Antibody Fv mutations against a tail assembly chaperone

The target is a tail assembly chaperone from Caudoviricetes.

Target sequence: MAKQPQFTVRDIDGEPIAGDDRLDSSLKYIAAEADGYITNRAQEVVYDARPVALPEESPDEEEDDSAEDRVRS

Starting Fv, numbered sequentially along each chain (H: heavy, L: light): VH: EVQLVQSGAEVKKPGESLKISCKGSGYTKDNLVIGWVRQMPGKGLEWMGMIFPDDSDTRYSPSFQGQVTISADKSITTAYLQWSSLKASDTAMYYCARVRWPGYVFILDPWGQGTLVTVSS VL: DIVMTQTPLSSPVTLGQPASISCRSSQSLVNMAGFDVLSWLQQRPGQPPRLLIYKASTRFSGVPDRFSGSGAGTDFTLKISRVEAEDVGVYYCMQSVEDPYTFGGGTKVEIK

In silico complex, binder last:
């Protein structure tokens, strides 16, 4: 039934929450508010506001980017 | 919290230019998306448009497209509403408001105190 | 454009009595996530508007619980359970599901 938009905002669980035929600023702000991302019709991520992910295959994830936060502020 | 403070009231003549401001302050690290709302004397509220400060993407309601310019200076957290040539019909109260999307829905909060613009012929 | 129609235009109310304000939209206000994008605003005399209710029924922070919103789709209601003197003002519904965003014409609540 529903016409598929060119761009779909998805929440952190991948659920569609907004869409438009143009990748515009409102979609990006909605994605950022939801800690989510935007996909195109090919399901490629074209904008990503999800929290920074740590490497998944690390048995002992000791690395942390907290020290780099001081430099950036 | 975030507060929006607008520039003071203006009394102008037709044909003059004007730029009014809306300055954000408070504890936020986010860029402020600012919308503008007109309230003509004794009338209701009208959506004029908004600006996304990151890339200056500006959206106008069709009734205001080409009639005003919405702009922003991200470095001082300030949005502007500007006329190149005022008309008597521009006499109104102009509010700015922060646009947010809590729970994936659009809201306006907070609001500035308003700027009264009087254009007398 | 989505037309927002409020009734009544004026609601004189005795202190302590309820008030009920209706807002109807010309189209559904449900967004892609399934929420009604309908806000209620209060404008006290001489003041800017302030947000009371969003998402049709969610009370904004700091808003007294005598204010409640209900409805879905195209038919929405704001209720004030017991009107107080500070509730005098004009109330607006607003849709922001579709450009251009539009407001109802307003309902003036006043004490009689």
């Amino acid at each position: 039934m529903a016409k598929q938009p060119q761009f779909t905002v998805r929440d952190i669980d991948g659920e569609p929450i907004a869409g438009d035929d143009r990748l515009d600023s409102s979609l990006k702000y909605i994605a950022a508010e939801a800690d989510g991302y935007i996909t195109n019709r090919a399901q490629e991520v074209v904008y990503d506001a999800r929290p920074v992910a740590l490497p998944e295959e690390s048995p002992d994830e000791e690395e942390d980017d907290s020290a780099e936060d001081r430099v950036r502020s | 919290e975030v507060q929006l403070v607008q520039s003071g009231a203006e009394v102008k003549k037709p044909g003059e230019s004007l730029k009014i401001s809306c300055k954000g302050s408070g504890y936020t690290k986010d860029n402020l998306v600012i919308g503008w709302v007109r309230q003509m004397p004794g009338k209701g509220l009208e959506w004029m448009g908004m600006i996304f400060p990151d890339d200056s993407d500006t959206r106008y309601s069709p009734s205001f497209q080409g009639q005003v310019t919405i702009s922003a200076d991200k470095s001082i957290t300030t949005a502007y509403l500007q006329w190149s040539s005022l008309k008597a019909s521009d006499t109104a109260m102009y509010y700015c408001a922060r646009v947010r999307w809590p729970g994936y829905v659009f809201i306006l909060d907070p609001w500035g105190q308003g700027t009264l613009v009087t254009v007398s012929s | 454009d989505i037309v927002m129609t409020q009734t009544p235009l004026s609601s004189p109310v005795t202190l302590g009595q309820p008030a009920s304000i209706s807002c109807r939209s010309s189209q559904s206000l449900v967004n892609m996530a399934g929420f009604d994008v309908l806000s209620w605003l209060q404008q006290r005399p001489g003041q800017p508007p302030r947000l009371l209710i969003y998402k049709a029924s969610t009370r904004f922070s700091g808003v007294p619980d005598r204010f409640s919103g209900s409805g879905a789709g195209t038919d929405f209601t704001l209720k004030i359970s017991r009107v107080e003197a500070e509730d005098v003002g004009v109330y607006y519904c607003m849709q922001s599901v579709e450009d251009p965003y539009t407001f109802g014409g307003g309902t003036k609540v006043e004490i009689k």

Nothing here has been tested at the bench, so every structure and every effect on binding is a computed prediction.

1. L:Met32 lies in CDR-L1 of the starting design, which serves as the template and has no reliably modelled position on the target. What is the predicted effect of L:Met32His on binding? Result: Negative. A polar ring replaces a flexible, hydrophobic side chain, but the complex stays too uncertain for contacts to explain the loss.

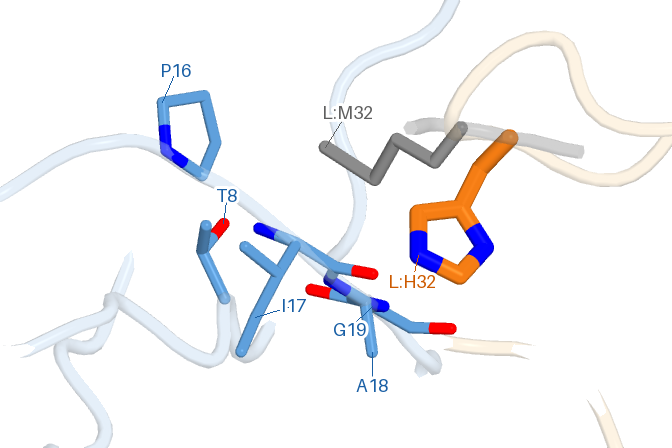
L:Met32His with target Pro16, Ile17 and Ala18, showing the old side chain in gray, the new one in orange and target residues in blue. The close-ups each come from a single predicted structure, whose polar contacts are dashed; the text goes by what most predictions agree on, which may be fewer bonds.

2. H:Arg59, in CDR-H2, has no dependable contacts in the template. Is H:Arg59Tyr predicted to be an improvement? Result: No, a step backward. The mutation trades a positive charge for an aromatic ring. The binding mode remains unsettled, leaving the cause unknown.

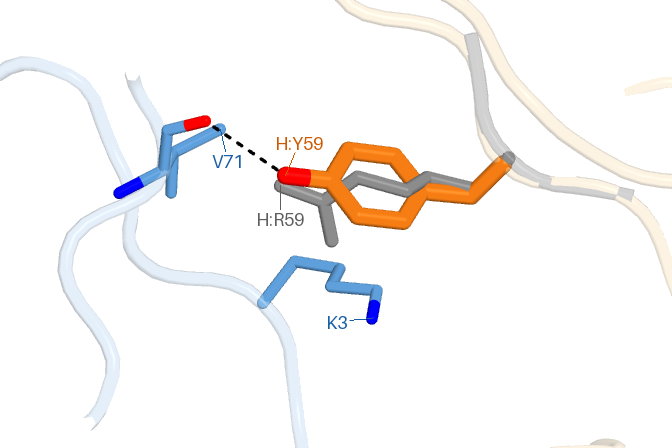
H:Arg59Tyr with target Lys3 and Val71, the old binder superimposed on the new pose.

3. The partners of L:Met32 in CDR-L1 are uncertain. Would L:Met32Leu be expected to tighten or loosen the grip on the target? Result: Loosen it. No trustworthy contacts emerge. Leucine is hydrophobic yet loses ground as histidine does, which suggests that methionine's length or flexibility matters.

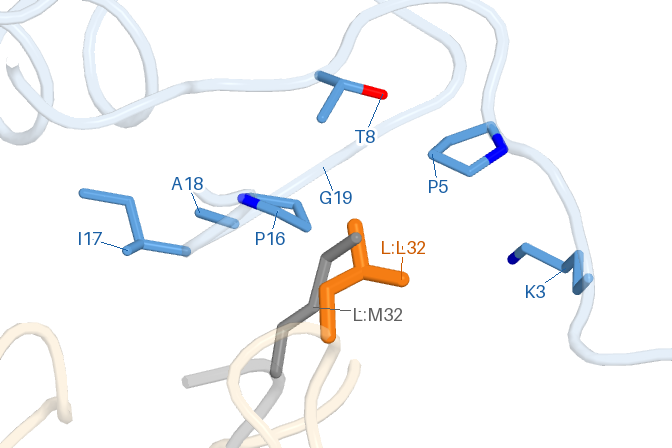
L:Met32Leu with target Pro5, Pro16, Ile17 and Ala18.

4. Neither H:Arg59 in CDR-H2 nor H:Tyr104 in CDR-H3 can be placed securely against the target. What does H:Arg59Ser + H:Tyr104His do to binding? Result: It impairs predicted binding. Both side chains shrink and a positive charge disappears. With the docking still in doubt, neither mutation can be singled out.

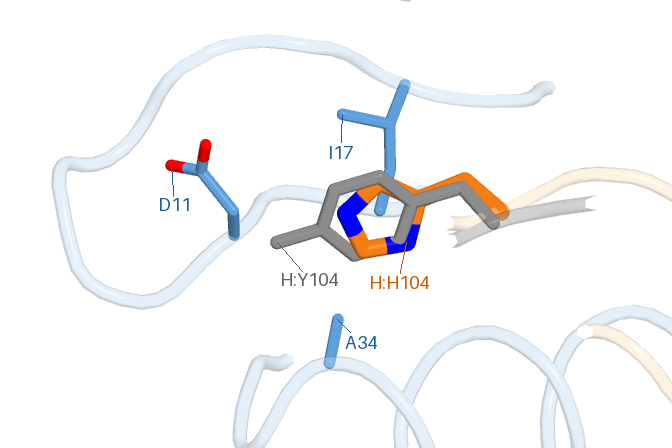
H:Tyr104His with target Asp11, Ile17 and Ala34.

5. H:Phe52 in CDR-H2 and L:Met32 in CDR-L1 have no established partners. Would H:Phe52Thr + L:Met32Ile make a stronger or a weaker candidate? Result: Weaker, the prediction suggests. Short, branched side chains replace an aromatic ring and a flexible chain, but there are no reliable contacts to show which change matters.

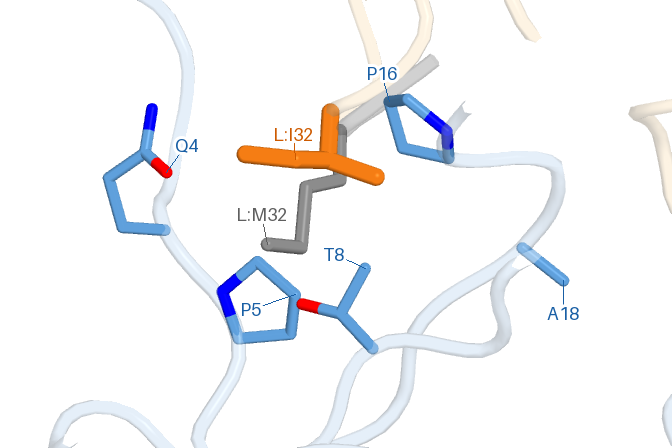
L:Met32Ile with target Pro5, Pro16 and Ala18, the old binder superimposed on the new pose.

6. What H:Phe52 and H:Asp54 of CDR-H2 touch in the template is unclear. What is the predicted effect of H:Phe52Leu + H:Asp54Tyr on binding? Result: Negative. The loop loses one ring and gains another in place of an acid. The arrangement on the target stays doubtful and offers no explanation.

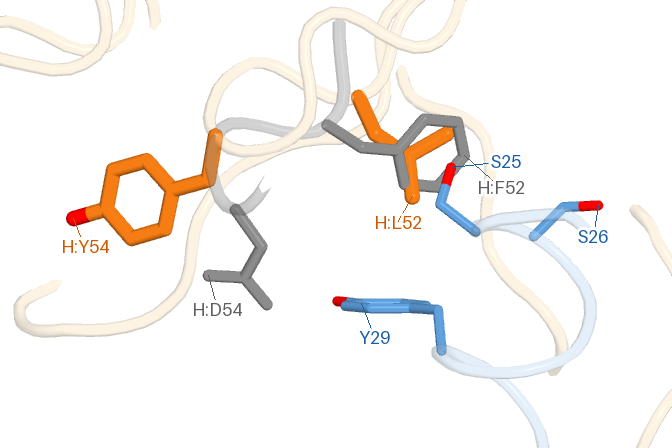
H:Phe52Leu + H:Asp54Tyr with target Ser25, Ser26 and Tyr29.

7. H:Pro53 sits in CDR-H2, with no contacts that can be assigned. Is H:Pro53Met predicted to improve on the template? Result: No, it is a setback. The variant also lacks a convincing fit. Proline restricts the backbone, so replacing it may make the loop less ordered.

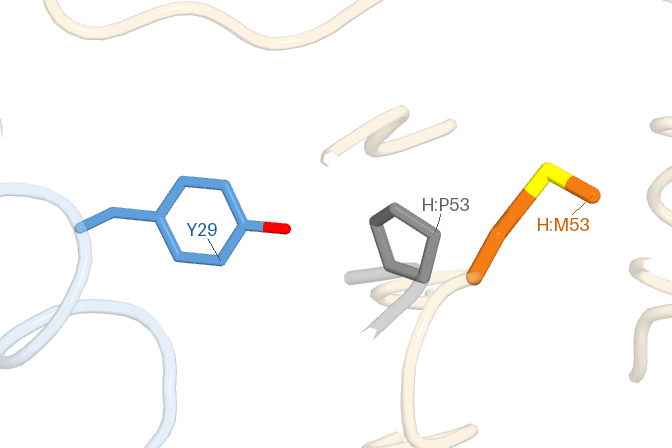
H:Pro53Met with target Tyr29.

8. The aromatic residues H:Phe52 in CDR-H2 and H:Tyr104 in CDR-H3 have no firm placement on the target. Would H:Phe52His + H:Tyr104Leu tighten or loosen the modelled grip? Result: Loosen it. One position becomes more polar, while the other loses its ring and hydroxyl. The complex is too poorly defined to separate these effects.

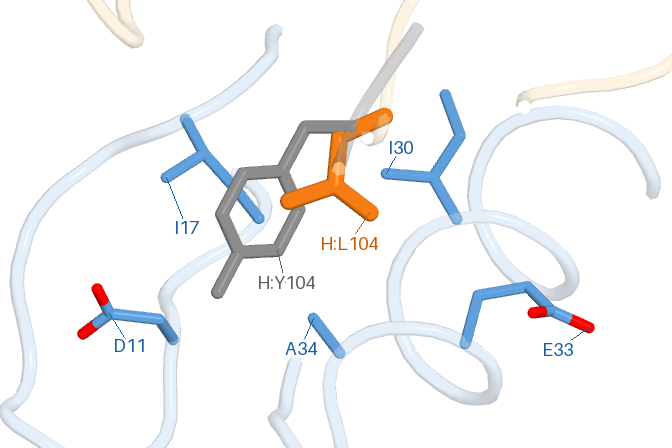
H:Tyr104Leu with target Asp11, Ile17 and Ile30.

9. H:Asn31 in CDR-H1 and H:Asp57 in CDR-H2 have undetermined contacts. What does H:Asn31Tyr + H:Asp57Thr do to binding? Result: It leaves predicted binding about the same, and the starting design remains the template. Adding a ring and removing a charge does not settle the docking. The two effects could be small or could cancel.

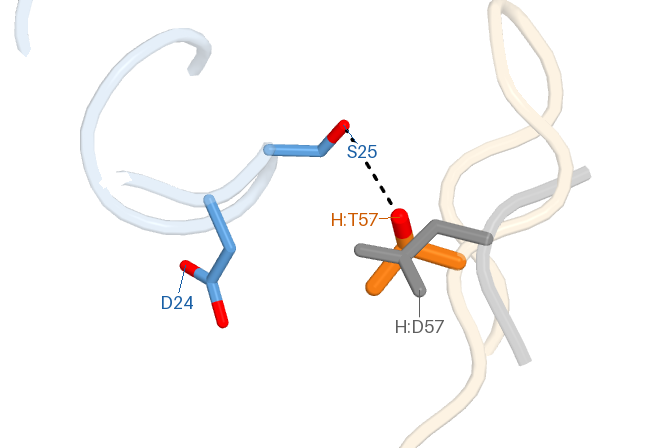
H:Asp57Thr with target Asp24 and Ser25.

10. H:Asp54 in CDR-H2 and H:Trp101 in CDR-H3 likewise lack dependable partners. Would H:Asp54Ile + H:Trp101Tyr make a stronger or a weaker candidate? Result: Far stronger, by prediction, and this variant becomes the template. A credible binding mode appears, with H:Tyr101 resting against Ile30 and Glu33 of a target helix and H:Ile54 grazing target Tyr29. Tyrosine may fit the helix better than the bulkier tryptophan, and losing an aspartate may ease the approach to an acidic target. Because the mutations come together, neither can take the credit alone.

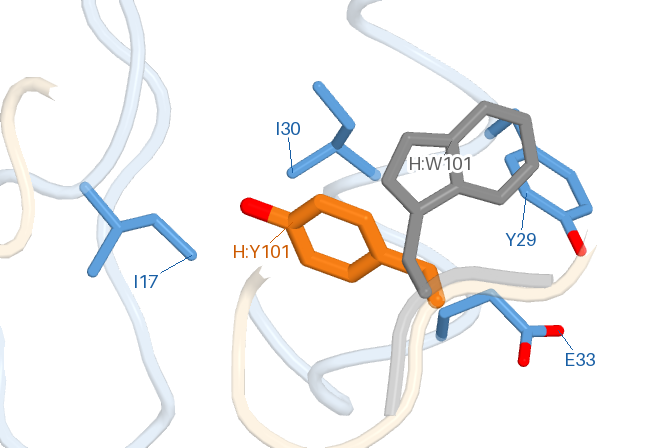
H:Trp101Tyr with target Ile17, Tyr29, Ile30 and Glu33, the old binder superimposed on the new pose.

11. H:Arg100 in CDR-H3 only brushes target Tyr29. What is the predicted effect of H:Arg100Asn on binding? Result: Negative. Asparagine keeps the same faint touch, so direct contacts do not explain the loss. Arginine may support the loop's shape or offer favorable charge near an acidic target.

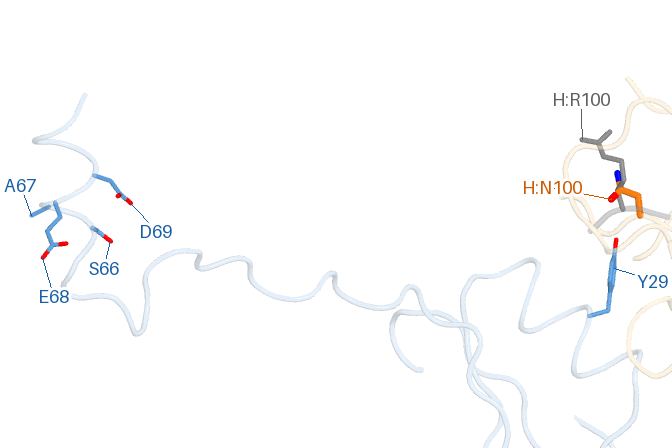
H:Arg100Asn with target Tyr29, Glu68 and Asp69.

12. H:Arg59 in CDR-H2 forms a salt bridge with target Asp24, although it also lies near the like charge of target Arg22. H:Tyr104 in CDR-H3 lies against target Asp11 and Ile17 and hydrogen-bonds to the aspartate. Is H:Arg59Ile + H:Tyr104Asn predicted to be an improvement? Result: No, a step backward. H:Ile59 meets target Ser26, and H:Asn104 scarcely reaches target Ile17. The Fv shifts, bringing L:Met32 against target Pro5 but breaking the hydrogen bond from the H:Val99 backbone to target Tyr29. The lost salt bridge, hydrogen bonds and ring packing probably outweigh any relief of repulsion.

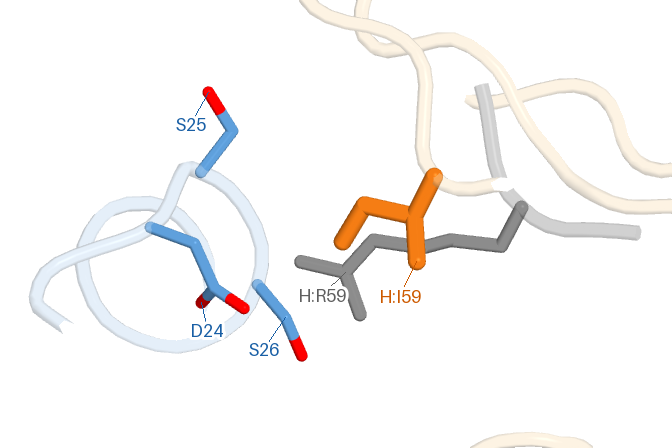
H:Arg59Ile with target Asp24, Ser25 and Ser26.

13. H:Tyr101 in CDR-H3 presses against target Ile30 and Glu33. Would H:Tyr101Val be expected to tighten or loosen the grip? Result: Loosen it. The Fv moves, and valine contacts target Tyr29 and Glu33, giving up Ile30. Valine is probably too short to fill the space that tyrosine occupies. Size alone is unlikely to be the rule, since the starting design fares poorly with tryptophan here.

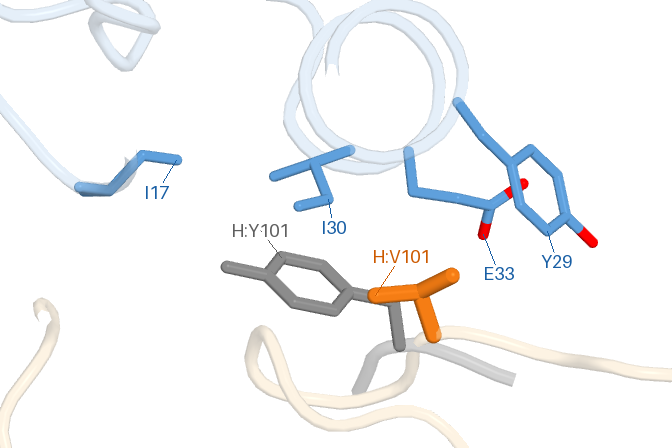
H:Tyr101Val with target Tyr29, Ile30 and Glu33.

14. H:Ile54 in CDR-H2 makes glancing contact with target Tyr29. What does H:Ile54Asn do to binding? Result: It enhances predicted binding, and the variant becomes the template. The pose adjusts, and H:Asn54 has no persistent target partner, so no direct contact explains the gain. A neutral polar side chain may suit this peripheral position better than a hydrophobic or acidic one. The earlier gain evidently does not require isoleucine itself.

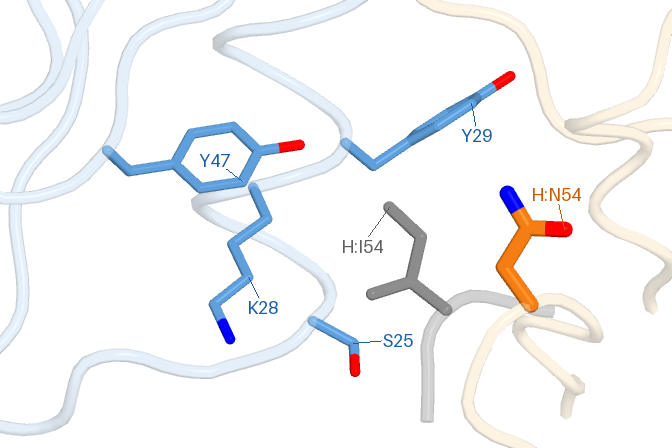
H:Ile54Asn with target Ser25, Lys28 and Tyr29.

15. H:Asp55 in CDR-H2 hydrogen-bonds to target Ser25, while L:Met32 in CDR-L1 lies across target Pro16, Ile17 and Ala18. Would H:Asp55Leu + L:Met32Gln make a stronger or a weaker candidate? Result: Far weaker, according to the prediction. H:Leu55 leans on target Ser25 and Lys28, and L:Gln32 meets target Gly19. As the Fv shifts, H:Phe106 gains contact with target Ser26, but H:Arg59 loses its salt bridge to target Asp24, H:Tyr101 its packing against target Glu33, and H:Tyr104 its hydrogen bond to target Asp11. Leucine's side chain cannot hydrogen-bond, and glutamine is a poor match for a nonpolar patch, so either mutation could unsettle the wider interface.

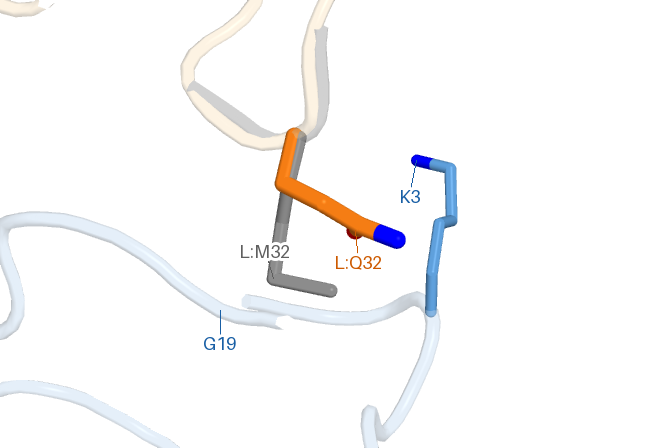
L:Met32Gln with target Lys3 and Gly19, the old binder superimposed on the new pose.

16. In CDR-H1, H:Asp30 has no lasting target contact, and H:Asn31 rests on target Tyr29. What is the predicted effect of H:Asp30Thr + H:Asn31Gln on binding? Result: Positive, and the variant becomes the template. H:Thr30 sits against target Ala32 and hydrogen-bonds to target Glu33, while H:Gln31 keeps the contact with target Tyr29. The pose changes, and H:Lys29 gains a salt bridge with target Asp35. Replacing an acid with a neutral hydrogen-bond donor plausibly lets the loop approach this acidic end of the helix, although neither mutation is tested alone.

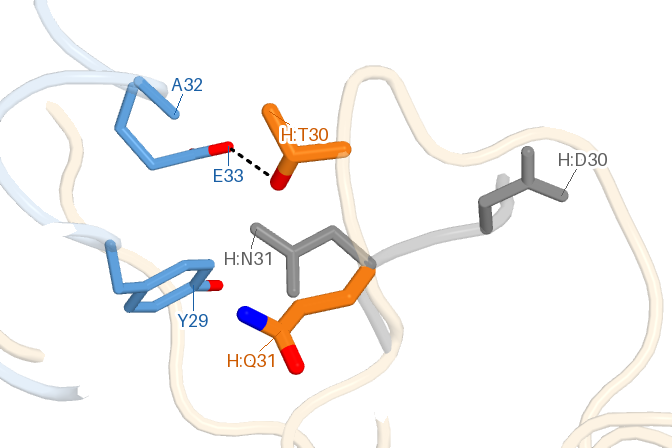
H:Asp30Thr + H:Asn31Gln with target Tyr29, Ala32 and Glu33, the old binder superimposed on the new pose.

17. H:Thr30 in CDR-H1 touches target Ala32 and hydrogen-bonds to target Glu33, while L:Ala33 in CDR-L1 contacts target Ile17. Is H:Thr30Pro + L:Ala33Ser predicted to improve on the template? Result: No, a large step backward. H:Pro30 lies against target Tyr29, Ala32 and Glu33 without the hydrogen bond, and L:Ser33 only skims target Pro16, Ile17 and Ala18. L:Met32 loses its packing against target Pro16 and Ile17, as does H:Tyr101 against target Glu33. New hydrogen bonds from H:Arg59 to target Ser26 and from H:Tyr101 to the target Ile17 backbone do not compensate. The cause may be the missing threonine hydroxyl, added polarity beside the nonpolar patch, or both.

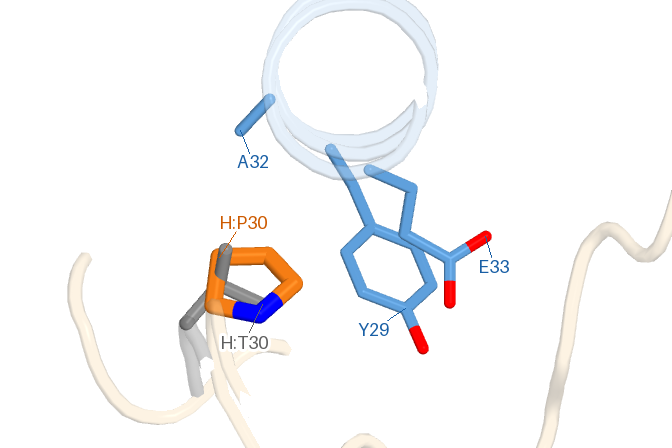
H:Thr30Pro with target Tyr29, Ala32 and Glu33.

18. L:Phe35 in CDR-L1 makes no consistent contact with the target. Would L:Phe35Lys tighten or loosen the predicted grip? Result: Neither, likely, and the template is retained. Lysine also finds no stable partner, although the Fv shifts and L:Met32 gains contact with target Pro5. The position probably tolerates such different chemistry because it lies outside the contact surface.

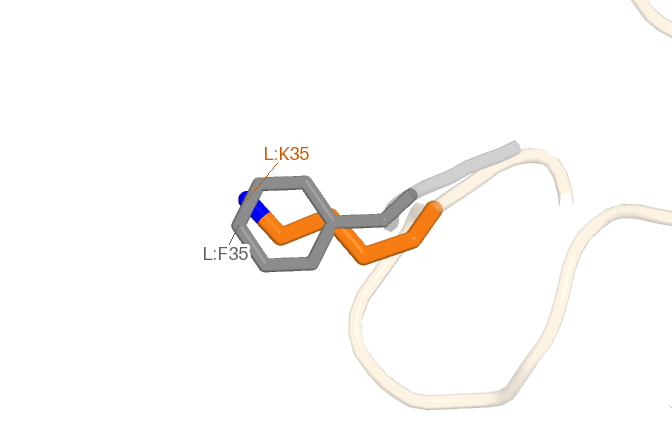
L:Phe35Lys, with no target residue near enough to be drawn.

The best design overall is variant 16, which carries H:Asp30Thr + H:Asn31Gln + H:Asp54Asn + H:Trp101Tyr. It is predicted to be far better than the starting design, and its interface is modelled with confidence.

Final sequence: VH: EVQLVQSGAEVKKPGESLKISCKGSGYTKTQLVIGWVRQMPGKGLEWMGMIFPNDSDTRYSPSFQGQVTISADKSITTAYLQWSSLKASDTAMYYCARVRYPGYVFILDPWGQGTLVTVSS VL: DIVMTQTPLSSPVTLGQPASISCRSSQSLVNMAGFDVLSWLQQRPGQPPRLLIYKASTRFSGVPDRFSGSGAGTDFTLKISRVEAEDVGVYYCMQSVEDPYTFGGGTKVEIK

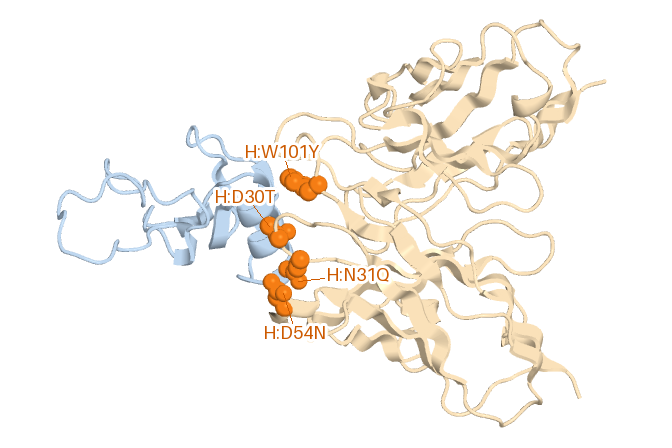
The final complex, with the target in pale blue, the binder in pale orange and the side chains that differ from the start as orange spheres.

The predictions favor a binder that surrounds target Tyr29 and Ile30 with aromatic and other uncharged side chains. H:Gln31, H:Val33, H:Phe52 and H:Phe106 gather around target Tyr29, which also hydrogen-bonds to the H:Val99 backbone. H:Tyr101 covers target Ile30 and Glu33, where its ring is preferred to valine. Polar partners hold both ends of this helix. At one end, H:Arg59 pairs with target Asp24, while H:Asp55 and H:Asp57 hydrogen-bond to target Ser25. At the other, H:Thr30 bonds to target Glu33 and H:Lys29 pairs with target Asp35.

Beside the helix, the predictions favor nonpolar L:Met32 and L:Ala33 on the patch around target Ile17, together with H:Tyr104, which combines packing there with a hydrogen bond to target Asp11. They also favor neutral, polar H:Asn54 and positively charged H:Arg100, despite little or no direct contact. They argue against replacing L:Met32, even with leucine, or giving up H:Arg59 or H:Pro53. Paired mutations suggest, less firmly, avoiding smaller side chains at H:52 and H:104, an acid or proline at H:30, a hydrophobic residue at H:55 and a polar one at L:33.